Nanobody binders to the phosphocarrier protein HPr

The starting design is a 119-residue nanobody that lies across two neighbouring surfaces of its target, the phosphocarrier protein HPr from the Terrabacteria group. One surface is an acidic run of strand and loop, and the other is a short, uncharged helix.

Target sequence: MYTEKIVIKNKTGLHARPASELVELSSKFQSEIILMVEDDDEVNAKSIISVLSGGIMPDTEVLLQVEGTDEKEAGAALSEFLHNLPD

Starting design: QLQLVETGGGLVKPGGSLRLSCVVSGFKDKGPRFAWVRQAPGKELEWVSSIRRKKGRTYYEDSVKGRFTISTDNAKNTLYLQMSSLKPEDTAVYYCARNGRRPKGEEYWGQGTQVTVSS

This is the structural model for those sequences.
């Protein structure tokens, strides 16, 4: 399983266009892709409603968890995306 | 088994108020958060507000802060969105949503309720 702690640093967090882009990228991979937030709350990176409703604001620390046959490729792609969020 | 049914939409004039309701059934597995999302004609889904069940913390999209209030009534298994100072740009279908837990992790959402803000 690929895991990495990432702090969300863009102006909007994971809302609006960054949320849509995350879901599009995540959906290209077979692996399960989860952003863990406070209190065991799981944000499914392949679900636009999960990402939007997750309340992931600027400066939120998330734990990226990627598990599947392509987890290394997906983990690297998601890590790069989350570190370089627009705005 | 889980069902979310939104009601309370309608036509209101700018500056008006509405209260949306979402009745949740099958609630043995409620998940950690509930949310309201909306979609205007020809636009993408937009998050409106969330409430986390454990501590009751609330979160709002910037354009609705101070105008909308999310709340729950556990006795009625109901999620609410109190909307005030409504604007034409709030016109959308409003959905309530519940986050799932693993192993499936799927979100559950209803059929939506139409809110139209127009003169």
């Amino acid at each position: 399983m690929y895991t990495e702690k990432i702090v969300i640093k863009n102006k909007t967090g994971l809302h609006a266009r960054p949320a849509s882009e995350l879901v599009e990228l995540s959906s290209k991979f077979q692996s399960e892709i989860i952003l863990m937030v406070e209190d065991d709350d799981e944000v499914n990176a392949k679900s636009i409603i999960s990402v939007l409703s997750g309340g992931i604001m600027p400066d939120t620390e998330v734990l990226l968890q990627v598990e599947g046959t392509d987890e290394k490729e997906a983990g690297a792609a998601l890590s790069e995306f989350l570190h370089n969020l627009p705005d | 088994q889980l069902q979310l049914v939104e009601t309370g939409g309608g036509l209101v004039k700018p500056g008006g108020s509405l209260r949306l309701s979402c009745v949740v059934s099958g609630f043995k597995d409620k998940g950690p958060r509930f949310a309201w999302v909306r979609q205007a004609p020809g636009k993408e889904l937009e998050w409106v507000s969330s409430i986390r069940r454990k501590k009751g913390r609330t979160y709002y999209e910037d354009s609705v802060k101070g105008r909308f209030t999310i709340s729950t009534d556990n006795a009625k298994n109901t999620l609410y969105l109190q909307m005030s100072s409504l604007k034409p740009e709030d016109t959308a279908v409003y959905y309530c949503a519940r986050n799932g837990r693993r192993p499936k992790g799927e979100e559950y959402w209803g059929q939506g309720t139409q809110v139209t803000v127009s003169s």

Binder residues R33, R52, R57 and R102 form salt bridges along the acidic run, at target E38, D41 and E42. Binder A35, L45, W47, E107 and W109 cover the helix around target I49, S50, L52 and S53. Numbering is sequential along each chain and follows no antibody scheme.

Every structure and outcome here is a computed view of the interface, and none is a laboratory measurement. Each step changes the parent sequence, meaning the best design so far, and is compared with it.

Step 1 is P103→G in CDR3. Should the binder carry this change, its affinity for the target is predicted to hold roughly steady. The proline only grazes target E32, and the glycine has no lasting contact, so little seems to be at stake in this setting. The starting design remains the parent sequence.

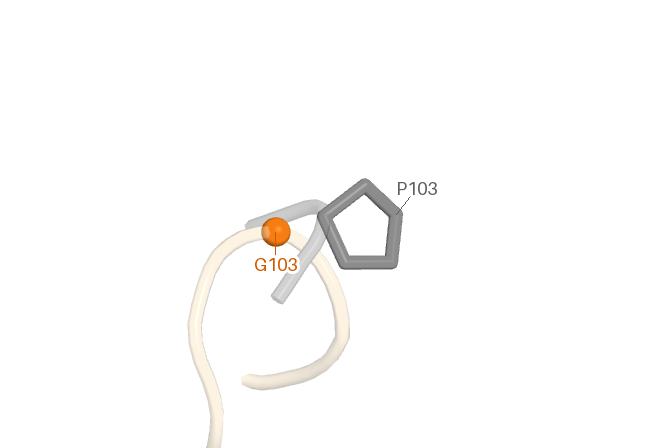
P103→G, with the old side chain gray and the new one orange; target residues, blue in close-ups, are too distant to be drawn here. Only one of the repeated predictions is pictured each time, with dashes for its possible hydrogen bonds; a bond that most other predictions lack is treated as absent in the text.

Step 2 pairs K55→H in CDR2 with R101→K in CDR3. Bearing both, the binder is predicted to bind more strongly. Position 55 trades a faint contact with target D39 for one with E38, while position 101 stays at the fringe of target E42. Elsewhere, binder G105 gains a backbone hydrogen bond to target N44, and binder R33 settles against target D41 while losing its bonds to target S50. The benefit may be indirect and cannot be assigned to either change alone. Both are carried forward.

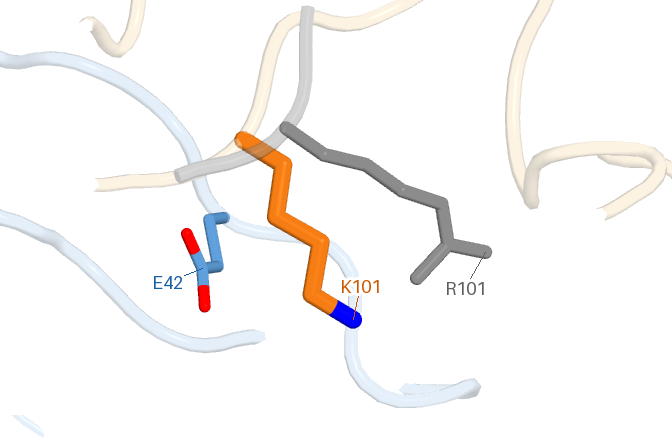
R101→K, shown with target E42.

In step 3, the H55→Y variant's predicted binding parallels that of the parent sequence. Histidine brushes target E38, and tyrosine brushes target D39. Neither ring engages the acidic loop closely, which probably explains why the exchange matters so little. The binder keeps H55.

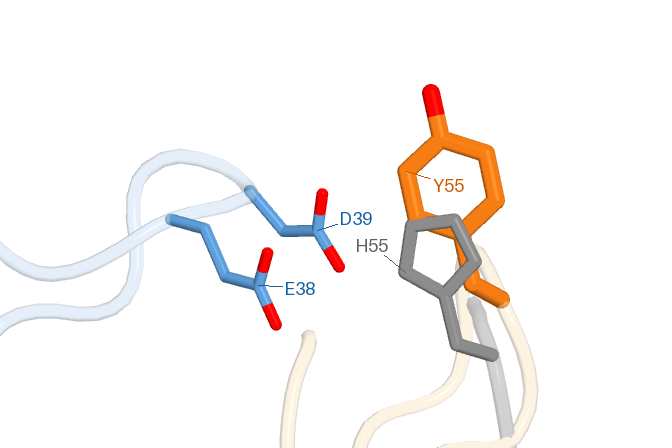
H55→Y, shown with target E38 and D39.

Step 4 is E106→Y in CDR3. Should the binder carry it, its affinity is expected to rise. The glutamate lightly touches target N44, and the tyrosine has no stable partner. Binder K104 takes over from R102 against target I34 and E42, and binder K54 gains a salt bridge to target D39. Removing a negative charge may suit this acidic target, or the loop may simply sit better. Y106 joins the parent sequence.

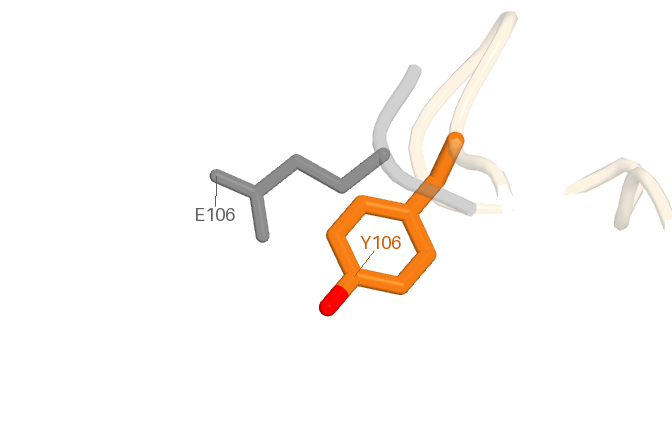
E106→Y, with no target residue near enough to draw.

In step 5, bearing N99→D in CDR3, the binder is predicted to bind less strongly. The asparagine sits at the edge of target D41 and E42, whereas the aspartate rests against target S50 and hydrogen-bonds to it. That new bond may not repay the cost of a negative charge near two target carboxylates. Binder K104 also loses its packing against target I34 and E42. The change is dropped.

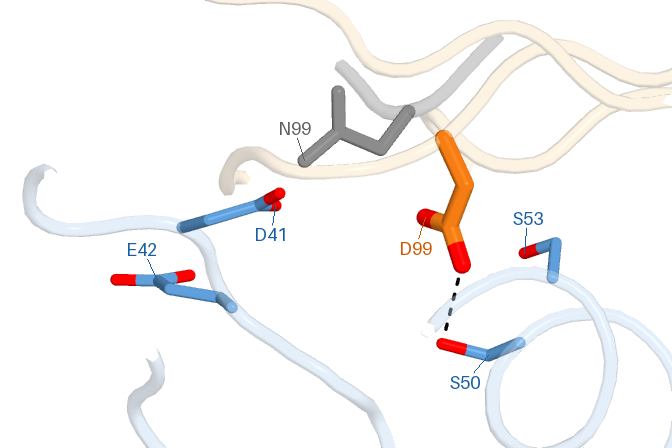
N99→D, shown with target D41, E42, S50 and S53.

Step 6 combines R33→Y in CDR1 with G100→S in CDR3. This variant's modelled binding underperforms the parent sequence. The arginine forms a salt bridge with target D41 and a hydrogen bond to the backbone of target S53. The tyrosine makes neither and lies against target I49, S50 and S53, with the whole binder shifted. Position 100 has no lasting contact in either form. This step alone cannot separate the two changes, and the pair is not kept.

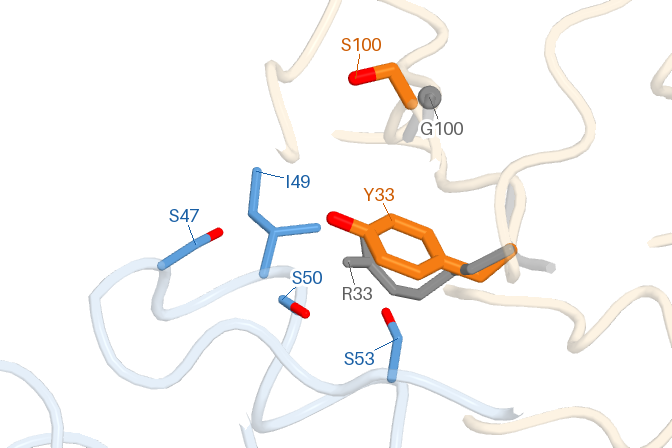
R33→Y and G100→S with target S47, I49, S50 and S53, the old binder overlaid on the new pose.

Step 7 is R33→Y by itself. Should the binder carry only this change, its predicted affinity falls. The tyrosine still lies against target D41 and G54, but the salt bridge and the bond to the target S53 backbone are gone. An aromatic ring apparently fills some of the space without replacing arginine's charge and hydrogen bonding. The binder keeps R33.

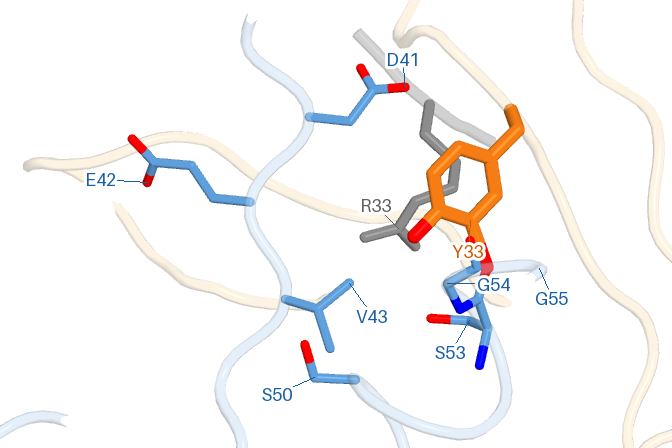
R33→Y, shown with target D41, E42, V43, S50, S53, G54 and G55.

In step 8, bearing N99→D and G100→S together, the binder is computed to bind less strongly. The aspartate only skims target E42 and S50, and the serine finds no steady partner. Binder R33 loses its bond to the target S53 backbone. The result agrees with that for N99→D alone, again suggesting that an acid is poorly placed here. The parent sequence is unchanged.

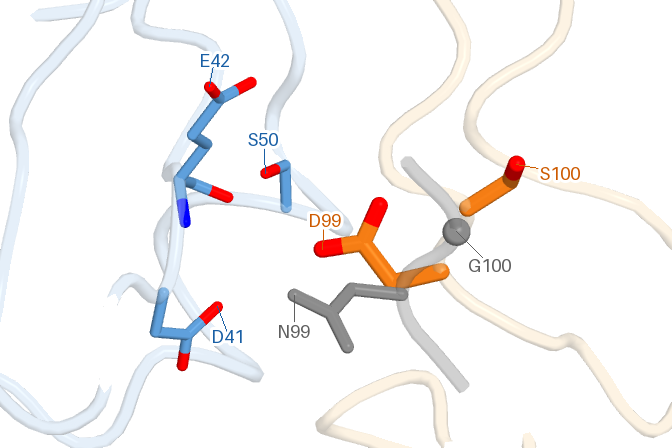
N99→D and G100→S, shown with target D41, E42 and S50.

In step 9, the F34→M variant underperforms the parent sequence in predicted binding. Neither side chain at this CDR1 position holds a contact with the target, so direct contacts do not explain the result. This position usually points into a nanobody's core, where phenylalanine may help support neighbouring binder R33. F34 stays.

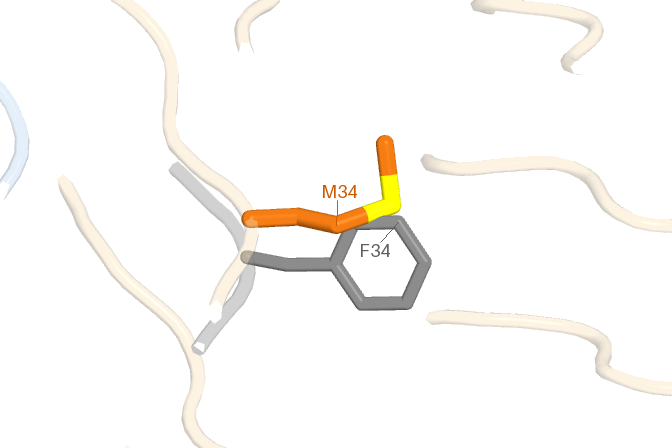
F34→M, with no target residue near enough to draw.

Step 10 is Y59→K in CDR2. Should the binder carry it, its affinity is expected to fall. In the current parent sequence the tyrosine hydrogen-bonds to target E38, while the lysine merely grazes target G55. The salt bridge from binder K54 to target D39 also disappears. Extra positive charge seems not to be enough, even on an acidic target, when it finds no partner. The change is discarded.

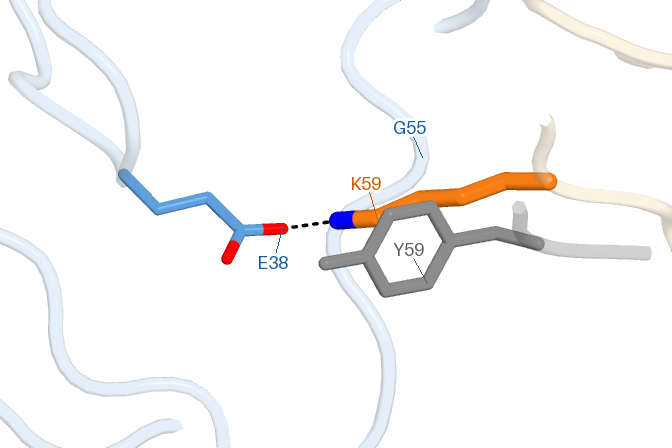
Y59→K, shown with target E38 and G55.

In step 11, bearing G105→R in CDR3, the binder is predicted to bind less strongly. The glycine's backbone hydrogen-bonds to target S50. The arginine gives that up, forming salt bridges with target E32 and E42 and lying against target I34 and E42, where binder K104 loses its hold. The new side chain may therefore mostly displace a neighbour, at the price of a backbone bond. The binder keeps G105.

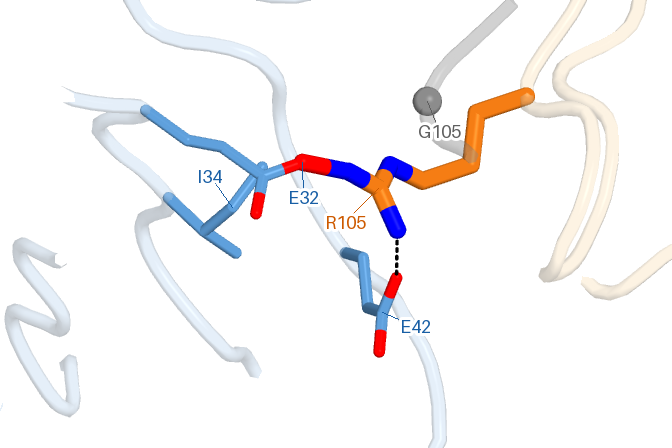
G105→R with target E32, I34 and E42, the old binder overlaid on the new pose.

In step 12, the P32→Y variant's computed binding falls short of the parent sequence's. This CDR1 proline nestles against target D40 and D41, whereas tyrosine reaches only D41. Next door, binder R33 loses its bond to the target S53 backbone. The compact, rigid proline may help aim that arginine, and it is retained.

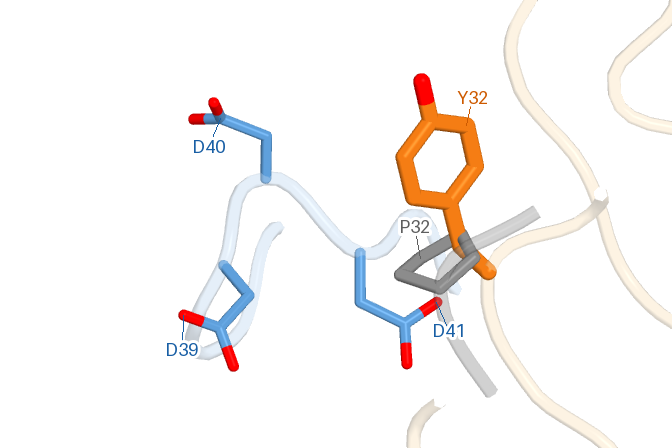
P32→Y, shown with target D39, D40 and D41.

Step 13 brings R33→K together with E107→D in CDR3. Should the binder carry both, its affinity is predicted to fall. Lysine preserves the packing and the salt bridge to target D41, but not the bond to the target S53 backbone. The glutamate lies across target I49, S50 and S53, while the shorter aspartate keeps I49 and hydrogen-bonds to target S47. Both charges are conserved, so reach and shape probably matter, though the loss cannot be pinned on one change. Neither is kept.

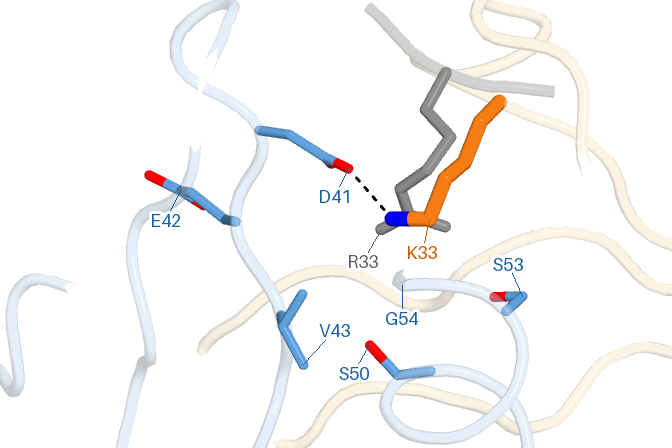
R33→K, shown with target D41, E42, V43, S50, S53 and G54.

In step 14, bearing G100→S alone, the binder is predicted to bind more strongly. Neither residue makes a lasting target contact, although binder R52 gains packing against target V37. The contacts offer little explanation, but serine may restrain CDR3 in a useful shape. The losses in steps 6 and 8 thus likely come from the accompanying changes, each unfavorable alone. S100 enters the parent sequence.

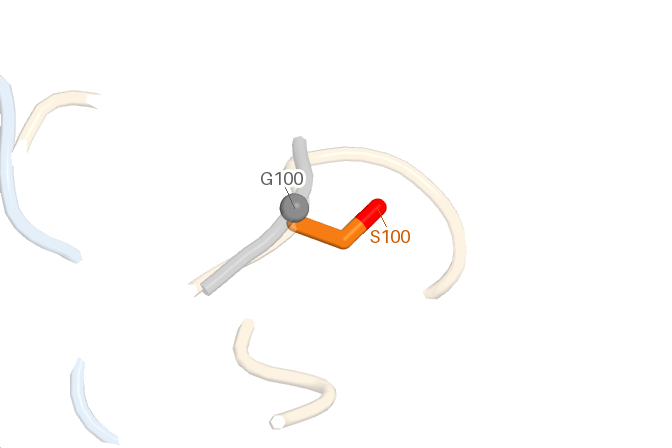
G100→S, with no target residue near enough to draw.

In step 15, the R52→W variant's predicted binding underperforms the parent sequence by a wide margin. This CDR2 arginine lies against target V37 and E38, forms a salt bridge with target D41 and hydrogen-bonds to the target G54 backbone. Tryptophan retains only the packing against E38. The bulky, neutral ring presumably cannot tie the acidic run to the helix end as arginine does. The binder keeps R52.

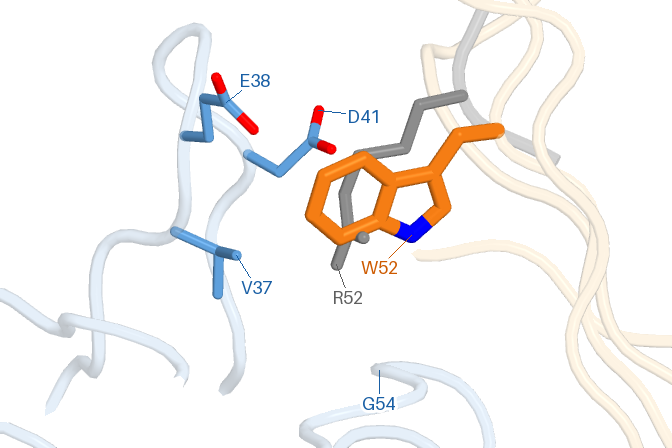
R52→W, shown with target V37, E38, D41 and G54.

Step 16 pairs R33→I with A97→L in CDR3. Should the binder carry both, its affinity is expected to fall sharply. Isoleucine reduces the arginine's network to a glancing contact with target S53. Leucine reaches target I49, where alanine only skims target S53, but the binder shifts and its P32 leaves target D40 and D41. Losing the arginine is a plausible cause given step 7, though the larger leucine may contribute. Both changes are dropped.

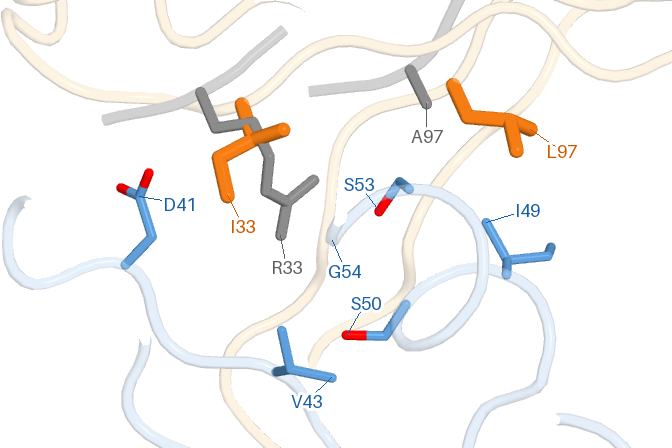
R33→I and A97→L, shown with target D41, V43, I49, S50, S53 and G54.

Step 17 applies P103→G to the current parent sequence. Bearing it, the binder is predicted to bind more strongly. The proline has no stable target contact, whereas the glycine and neighbouring binder K104 both gain backbone hydrogen bonds to target E42. Binder K104 gives up its packing against target I34 and E42, and binder Y59 its bond to target E38. Glycine offers flexibility and a backbone NH that proline lacks. Since the same change is about neutral in step 1, its value seems to depend on the changes adopted in between. G103 is carried forward.

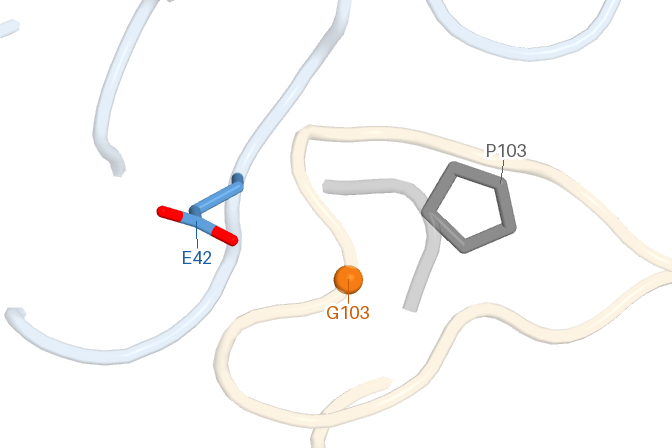
P103→G with target E42, the old binder overlaid on the new pose.

In step 18, the variant with P32→K and K104→N falls far below the parent sequence in modelled binding. Lysine at position 32 gains a salt bridge to target D40 but loses proline's packing against target D40 and D41. Binder K104 has a salt bridge to target E32 and a backbone bond to target E42, while the asparagine only brushes target N44. Binder W47 also comes away from target H15 and G55. Either change, or both, could be responsible, and neither is kept.

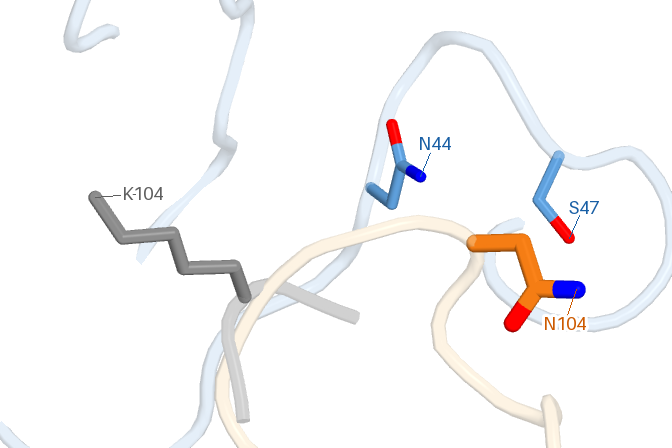
K104→N with target N44 and S47, the old binder overlaid on the new pose.

The best design overall comes from step 17 and carries K55→H, G100→S, R101→K, P103→G and E106→Y. It is predicted to bind far better than the starting design, and its interface is modelled with confidence.

Final design: QLQLVETGGGLVKPGGSLRLSCVVSGFKDKGPRFAWVRQAPGKELEWVSSIRRKHGRTYYEDSVKGRFTISTDNAKNTLYLQMSSLKPEDTAVYYCARNSKRGKGYEYWGQGTQVTVSS

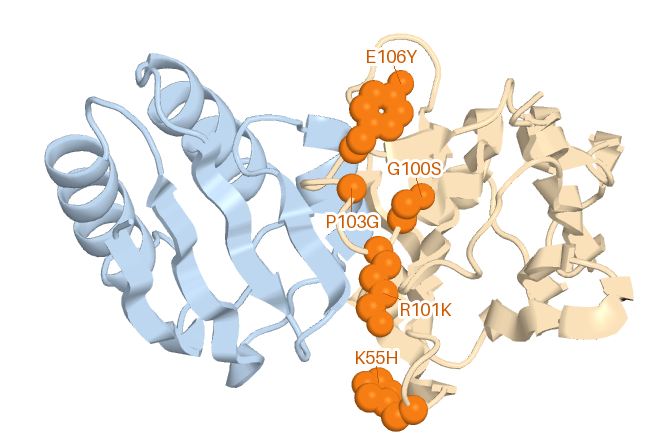
The whole final complex, with the target pale blue, the binder pale orange and the side chains that differ from the start as orange spheres.

Against this target, the predictions favor arginines at binder positions 33 and 52. Each pairs with target D41 while hydrogen-bonding to the helix backbone, at target S53 and G54 respectively. Beside them, a compact binder P32 fits against target D40 and D41, and binder lysines K54 and K104 pair with target D39 and E32. The helix side is covered mainly by nonpolar binder residues: A35 meets target S53, V37 and W109 meet target I49, and W47 meets target H15, L52, G55 and M57. Binder E107 also lies along the helix. These helix contacts persist in the final model, but none of those binder positions is varied alone.

In the binder's CDR3, the predictions favor a neutral N99, serine at 100, tyrosine over glutamate at 106, and glycines at 103 and 105, where the backbone bonds to target E42 and S50. They disfavor replacing either central arginine, putting an acid at 99 or a bulky residue at 32 or 105, and exchanging F34 for methionine. They also disfavor adding positive charge at the cost of an existing hydrogen bond, as at binder positions 59 and 105.